Mutating a minibinder against a bacterial nuclear transport factor 2 family protein

The target is a bacterial nuclear transport factor 2 family protein: MKNDRRRVLTAGCAALLVGAFIPAAQAQSARDDEMAVIRVTNAIDVAVDRKDWVQARSFFADEVRTDFTSLIGGQPAVVTGDDLIAGWRRNLGPRKSSLHLRGNHLPTVQGDRATVYSHAYAWNRLEGNGEPLWEVWGHYTHELARTPSGWKVIGFTFVMTHERGNMWVKTTPSPVN

The starting minibinder is: MTKEEQKEKAKESLREEVRQFKEFGISKEEIADDLIEFIKIFGGTGFTEEEAREIIEEVLEEL

Predicted complex (target, then binder):
Amino acid sequence: MKNDRRRVLTAGCAALLVGAFIPAAQAQSARDDEMAVIRVTNAIDVAVDRKDWVQARSFFADEVRTDFTSLIGGQPAVVTGDDLIAGWRRNLGPRKSSLHLRGNHLPTVQGDRATVYSHAYAWNRLEGNGEPLWEVWGHYTHELARTPSGWKVIGFTFVMTHERGNMWVKTTPSPVN
Amino acid sequence: MTKEEQKEKAKESLREEVRQFKEFGISKEEIADDLIEFIKIFGGTGFTEEEAREIIEEVLEEL
């Protein structure tokens, strides 16, 4: 009976300290995951600008929820990763160059799911009709899932805030030759 | 949103693009093909290709 108060207080304090303290390994794992999902969002843009369509494809799941309605109208859709990349490749083929820049990343990781909010700027360049430049500003939300081969994008939402330049450059597929 | 409301929103989004393509002398068929391919990149609009082509042709007739 004499030790029960001390045991309860010691156990209570130890339990509170353990329960209130996030282990260093878990905190490091969460920061590693945040860095990994940010890297995926950046690596997609680099792969697209390099026209490395195999690498660009590798960052997307087999099915992806897309919402680009701020840019093109309509409604959100679900597409395959293969179809998404095929369309991107058609538009940004060899004769049409691009630069995508991304910043101000705000990742949120919850177990095997993550989101990344980010700001984005891009230009496209295509010679042929009028001024060869189109520019776009906006922000993205990427939704990601952890897989055995890494984090994959399962959701891909763009909100355009500004665009300028030649809409022909925006939408015209890269010439084959 | 109803199918008709989705259609009208899509037409509003396309009007300036179609106008610029016409100013460049791009054929009606090429305008439709190019815009349909662009829409398909990101999952499109919930329209079939046939519906999307009809929407684009309606904008072309308005302009």
């Amino acid at each position: 009976m004499k030790n029960d108060r001390r045991r309860v207080l010691t156990a209570g304090c130890a339990a509170l300290l353990v329960g209130a303290f996030i282990p260093a390994a878990q905190a490091q794992s969460a920061r590693d995951d945040e860095m990994a999902v940010i890297r995926v969002t950046n690596a997609i843009d680099v792969a697209v600008d390099r026209k490395d369509w195999v690498q660009a494809r590798s960052f997307f799941a087999d099915e992806v929820r897309t919402d680009f309605t701020s840019l093109i109208g309509g409604q959100p859709a679900v597409v395959t990763g293969d179809d998404l990349i095929a369309g991107w490749r058609r538009n940004l083929g060899p004769r049409k160059s691009s630069l995508h820049l991304r910043g101000n990343h705000l990742p949120t990781v919850q177990g095997d799911r993550a989101t990344v909010y980010s700001h984005a700027y891009a230009w496209n360049r295509l010679e042929g009709n009028g001024e060869p430049l189109w520019e776009v500003w906006g922000h993205y939300t990427h939704e990601l899932a952890r897989t055995p081969s890494g984090w994959k994008v399962i959701g891909f939402t763009f909100v355009m805030t500004h665009e300028r330049g030649n809409m022909w450059v925006k939408t015209t597929p890269s010439p084959v030759n | 949103m109803t199918k008709e409301e989705q259609k009208e929103k899509a037409k509003e989004s396309l009007r300036e693009e179609v106008r610029q393509f016409k100013e460049f002398g791009i054929s009606k068929e090429e305008i439709a093909d190019d815009l349909i391919e662009f829409i398909k990149i990101f999952g499109g609009t919930g329209f079939t290709e046939e519906e999307a082509r009809e929407i684009i042709e309606e904008v072309l007739e308005e302009l």

All structures and outcomes here are computed rather than measured, with each effect derived by comparing predicted interfaces.

Benchmarked against the starting design, our first parent, p.Glu17Asp/p.Gln20Met/p.Asp34Gln ranks lower for predicted binding. In the parent, Glu17 forms a salt bridge with target Lys170, Gln20 hydrogen-bonds to the backbone of target Met167, and Asp34 rests on target Pro173. The variant cannot be placed reliably, but methionine's inability to replace that hydrogen bond may contribute.

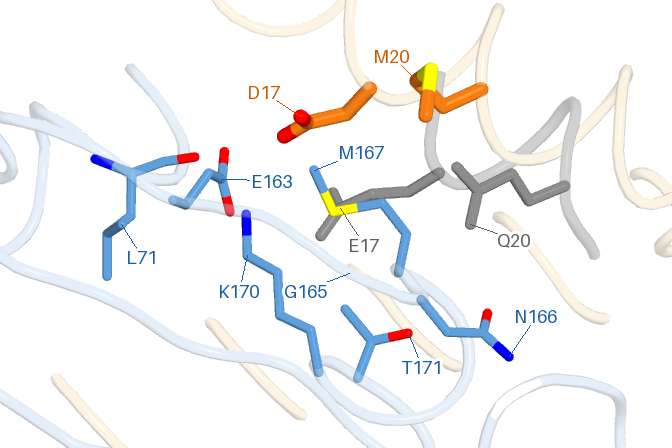
The p.Glu17Asp/p.Gln20Met sites near target Met167 and Lys170, with old side chains gray, new ones orange and target residues blue. The close-ups each come from a single predicted structure, whose polar contacts are dashed; the text follows the consensus of the predictions, so the two can differ.

The sequence containing p.Ser13Val/p.Glu17Tyr/p.Ile41Asp is predicted to bind more loosely, and no dependable pose emerges. It gives up the charge paired with target Lys170 and puts a carboxylate where Ile41 lay against target Gly87, Trp88 and Asn91. Either could be costly.

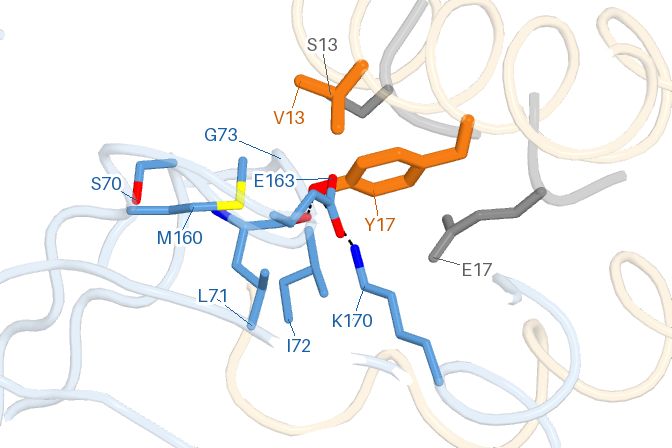
The p.Ser13Val/p.Glu17Tyr sites with target Ile72, Gly73 and Lys170.

With p.Gln6His/p.Phe21His, the modelled association seems to improve, and this design becomes the parent. Both first-helix positions keep their packing and add hydrogen bonds: His6 to target Gln75, and His21, still against target Trp168, to Thr171 and Thr172. A ring with polar nitrogens plausibly suits these partners, though neither mutation is tested alone.

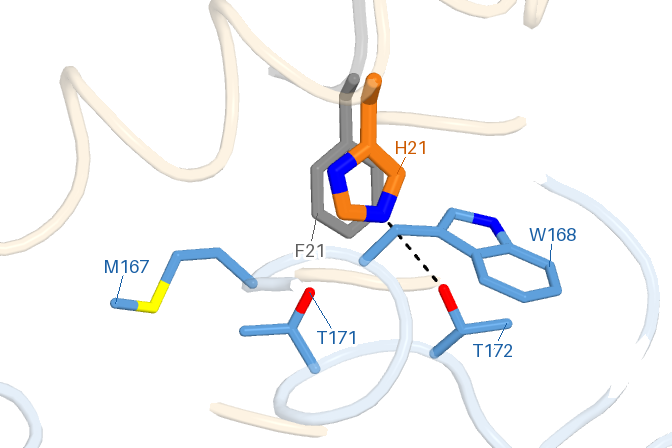
The p.Phe21His site with target Trp168, Thr171 and Thr172.

Against this parent, p.Glu16Arg/p.Glu17Ala ranks higher for predicted binding and is carried forward. Glu16 only grazed target Met167, whereas Arg16 packs against it and hydrogen-bonds to the backbone of target Gly165. Ala17 surrenders the salt bridge to target Lys170 and most of its packing, so that ion pair appears dispensable, at least alongside Arg16.

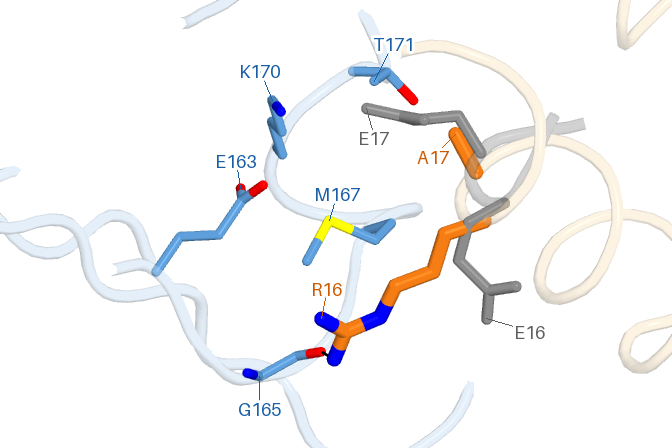
The p.Glu16Arg/p.Glu17Ala sites with target Gly165, Met167 and Lys170.

The design carrying p.His21Arg/p.Phe24Lys/p.Ile41Thr is expected to bind far more loosely. In the parent, His21 and Phe24 both lean on target Trp168, while Ile41 meets target Gly87 and Asn91. Trading two rings for flexible cations may dismantle the packing around the tryptophan, but there is no trustworthy pose to confirm it.

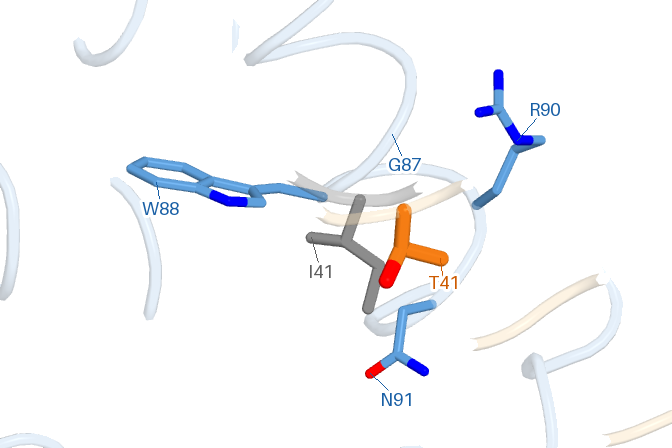
The p.Ile41Thr site with target Gly87, Trp88 and Asn91.

With p.Phe38Tyr/p.Ile41Ser/p.Thr45Gly, the computed association improves greatly, giving a new parent. On the second helix, Tyr38 stays against target Ile72, Lys170 and Thr171, and Ser41 gains a hydrogen bond to the backbone of target Gly87. In the following loop, Gly45 sheds threonine's packing on target Ile72 and Gly74 but keeps its backbone bond with target Gln75.

Elsewhere, binder His6 and Ser13 gain hydrogen bonds to the target backbone at Gly74 and Ile72, respectively, while binder Phe42 loses target Thr66, Trp88 and Phe156. The binder may be settling closer around target Ile72, though the credit belongs to the mutations jointly.

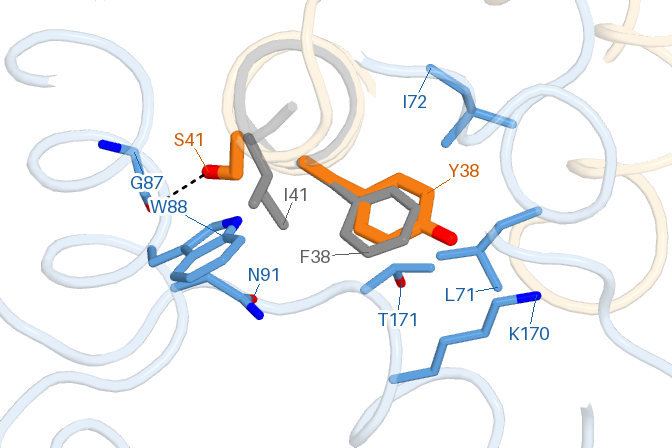
The p.Phe38Tyr/p.Ile41Ser sites with target Ile72, Gly87, Lys170 and Thr171.

Compared with that parent, p.Gln20Phe/p.Leu35Ala ranks lower for predicted binding. The binder docks differently: Phe20 lacks glutamine's bond to the target Met167 backbone and lies against a patch including target Leu126, Trp168 and Pro175, while Ala35 loses leucine's contact with target Thr171. The new packing apparently fails to compensate.

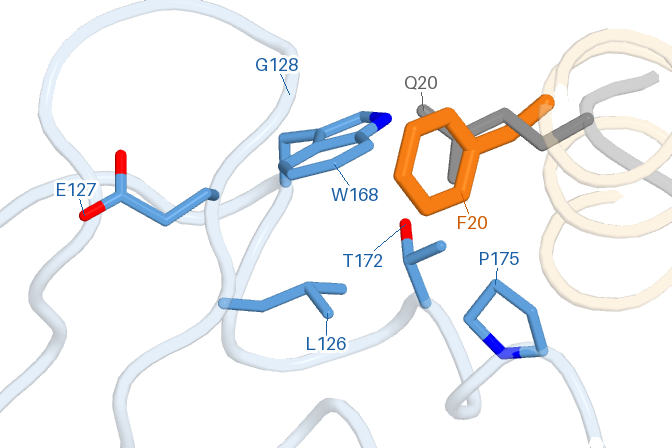
The p.Gln20Phe site with target Leu126, Trp168 and Pro175, the old binder laid onto the new pose.

The sequence containing p.Lys22Leu/p.Lys40Phe is predicted to bind about as tightly, so the parent stays. Neither lysine has a lasting target contact, nor does Leu22, and Phe40 merely brushes target Arg90. Both positions seem peripheral.

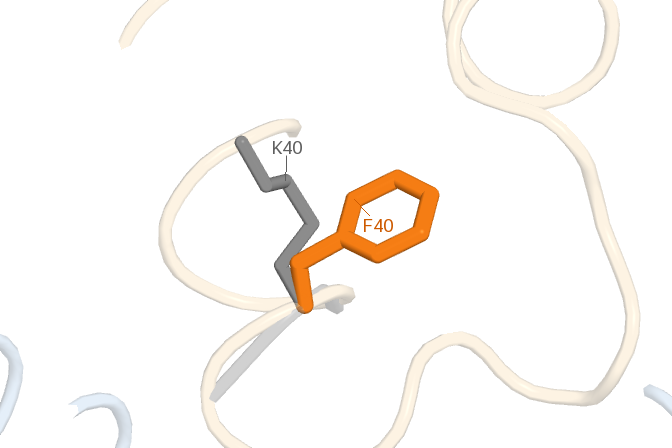
The p.Lys40Phe site, with no target residue close enough to draw.

With p.Arg16Tyr/p.Glu37Met/p.Phe42Pro, the modelled association deteriorates sharply, leaving no reliable pose. The parent's Arg16 rests on target Met167, its Glu37 pairs with target Arg90, and its Phe42 covers the hydrophobic target residues Phe68, Leu71 and Ile72. Proline removes that ring and may distort the helix end, though losing the salt bridge could also matter.

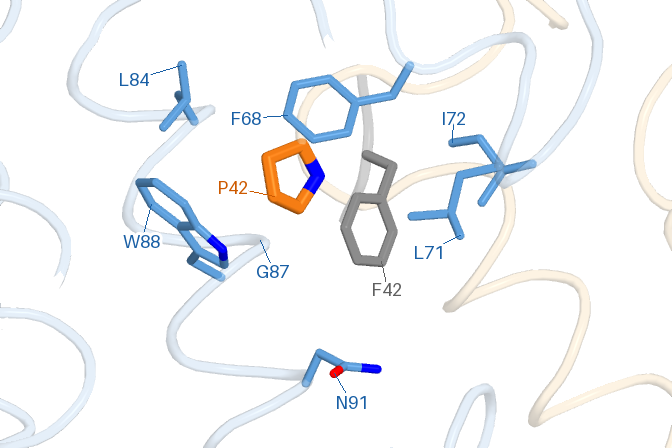
The p.Phe42Pro site with target Phe68, Leu71 and Ile72.

Set against the parent, p.Ala17Tyr/p.Gly45Thr ranks far lower for predicted binding. Both larger residues add packing, Tyr17 on target Met167 and Thr45 on target Ile72. Yet binder Ser13 loses its hold on Ile72, and binder His6 its backbone-to-backbone bond with target Gly74. These same contacts appeared in the design that introduced Gly45, suggesting that glycine allows a close approach, although Tyr17 may share the blame.

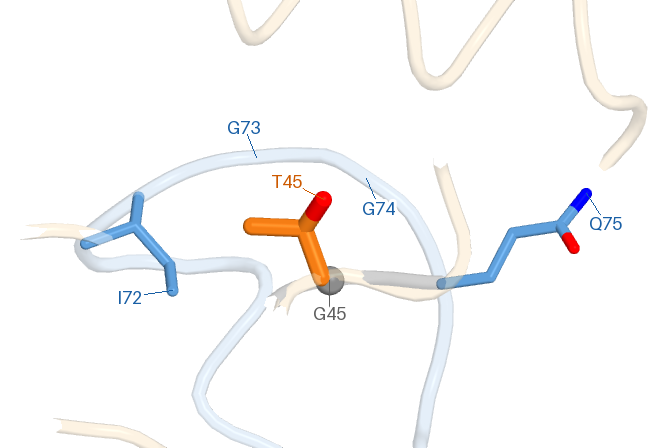
The p.Gly45Thr site with target Ile72, Gly74 and Gln75.

The design carrying p.His6Leu/p.Tyr38Leu is expected to bind much more loosely. Leu6 still touches target Gln75 but loses the hydrogen bonds to it and to Gly74. Leu38 keeps tyrosine's partners, while binder Ser41 loses its bond to target Gly87. The missing polar contacts and the smaller side chain at 38 are both plausible causes.

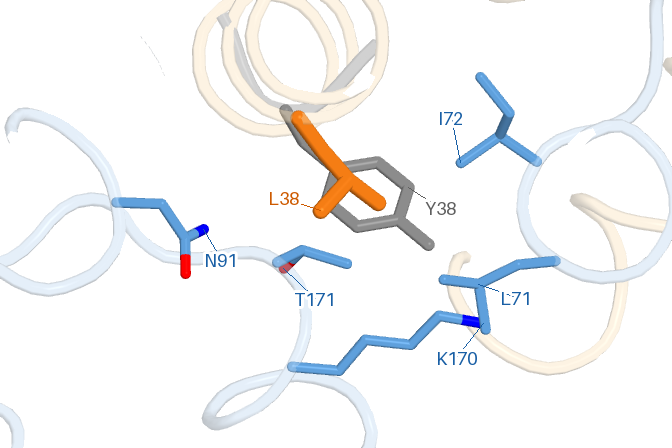
The p.Tyr38Leu site with target Ile72, Lys170 and Thr171.

With p.His6Gln/p.Phe24Tyr, the computed association seems to hold, and the parent is retained. Gln6 keeps the packing and the backbone-to-backbone bond with target Gly74 but drops histidine's other hydrogen bonds. Tyr24 preserves the ring's contacts and adds a hydrogen bond to target Asn166. The two effects may be small, or may cancel.

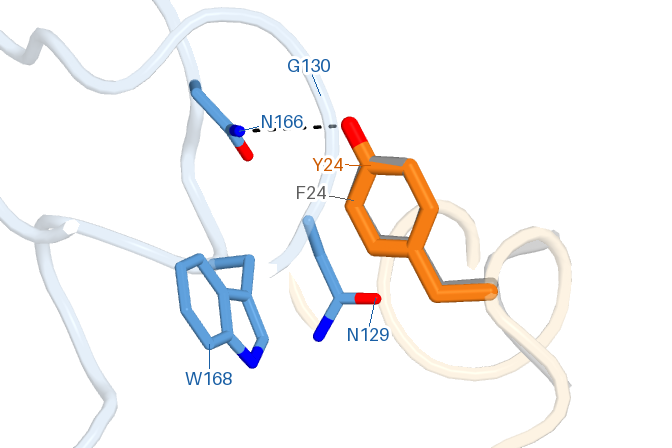
The p.Phe24Tyr site with target Asn129, Gly130, Asn166 and Trp168.

Benchmarked against the parent, p.Leu35Phe/p.Tyr38Phe ranks lower for predicted binding. Phe35 loses leucine's contact with target Thr171, perhaps because the ring fits poorly. Phe38 keeps tyrosine's partners and adds target Leu71, but binder Ser13 lets go of target Ile72, and binder His6 no longer hydrogen-bonds to target Gln75.

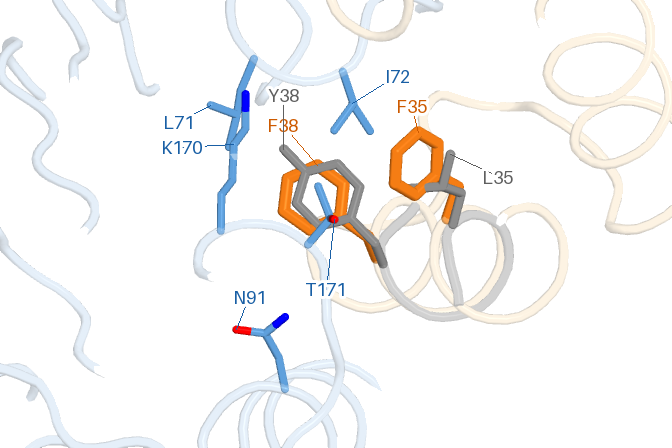
The p.Leu35Phe/p.Tyr38Phe sites with target Leu71, Ile72 and Thr171.

The sequence containing p.Phe24Tyr/p.Gly43Pro is predicted to bind far more loosely. Tyr24 again bonds to target Asn166 and was tolerated earlier, so suspicion falls on Pro43. It packs against target Val79, which glycine only skimmed, but its rigid backbone may misdirect the binder's loop. Binder His6 also loses its backbone-to-backbone bond with target Gly74.

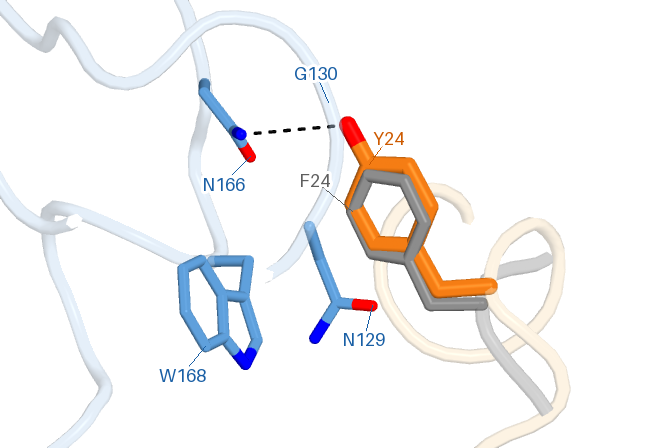
The p.Phe24Tyr site beside target Asn129, Asn166 and Trp168.

With p.Gln20Arg/p.Phe24Met/p.Ile39Ser, the modelled association deteriorates greatly. Arg20 exchanges the bond to the target Met167 backbone for one to Asn166. Met24 still reaches target Asn129 and Trp168 but misses Gly130 and Asn166, suggesting that a flat ring covers this surface better. Ser39, like isoleucine, hardly meets target Ile72, so its contacts explain little.

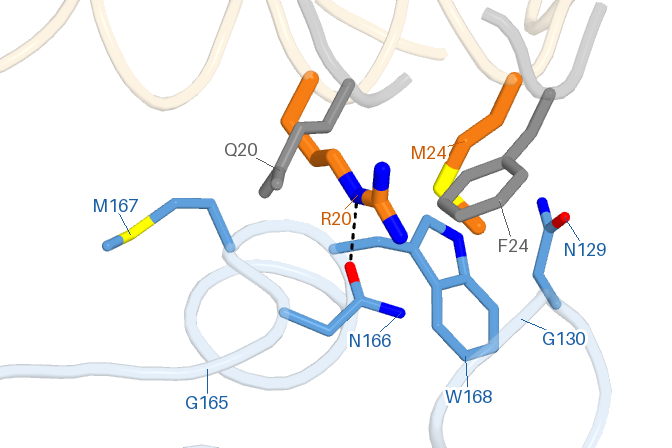
The p.Gln20Arg/p.Phe24Met sites with target Asn129, Asn166, Met167 and Trp168.

Relative to the parent, p.Ser13Leu/p.Gly44Glu ranks far lower for predicted binding and cannot be docked convincingly. The parent's Ser13 sits against target Ile72 and hydrogen-bonds to its backbone, with binder Gly44 grazing the same residue. Leucine's side chain cannot make that bond, and either larger residue could crowd the site.

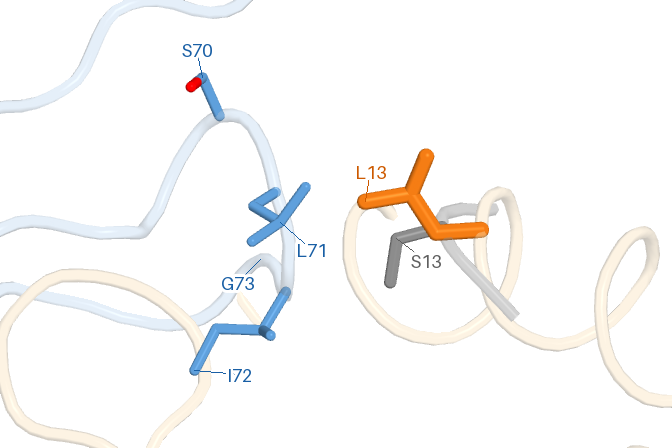
The p.Ser13Leu site with target Leu71, Ile72 and Gly73, the variant laid onto the parent's pose.

The best design overall carries p.Gln6His/p.Glu16Arg/p.Glu17Ala/p.Phe21His/p.Phe38Tyr/p.Ile41Ser/p.Thr45Gly. It ranks far above the start for predicted binding, with a confidently modelled interface.

Its sequence is: MTKEEHKEKAKESLRRAVRQHKEFGISKEEIADDLIEYIKSFGGGGFTEEEAREIIEEVLEEL

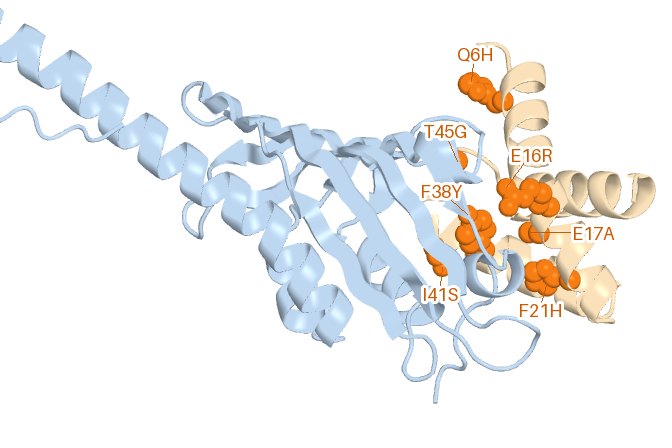
The whole final complex, with the target pale blue, the binder pale orange and side chains that differ from the start as orange spheres.

The predictions favor a binder that fits closely against the target from Ile72 to Gln75, with a hydrogen-bonding residue at binder position 6, a small serine at 13 and glycines at 43 to 45. Around target Met167 to Thr172, they favor Arg16 paired with Ala17, Gln20 for its bond to the backbone, a polar ring at 21, phenylalanine or tyrosine at 24, and leucine at 35. On the binder's second helix, Tyr38 spans both regions, Phe42 covers the hydrophobic patch at target Phe68, and Glu37 and Ser41 make polar contacts with target Arg90 and Gly87.

The models disfavor designs with proline at binder position 42 or 43, added bulk at 13, 17, 44 or 45, hydrophobic replacements at 6 or 20, or loss of the rings facing target Trp168, while positions 22 and 40 appear tolerant. Because every design changes several residues, each single-position preference remains an inference.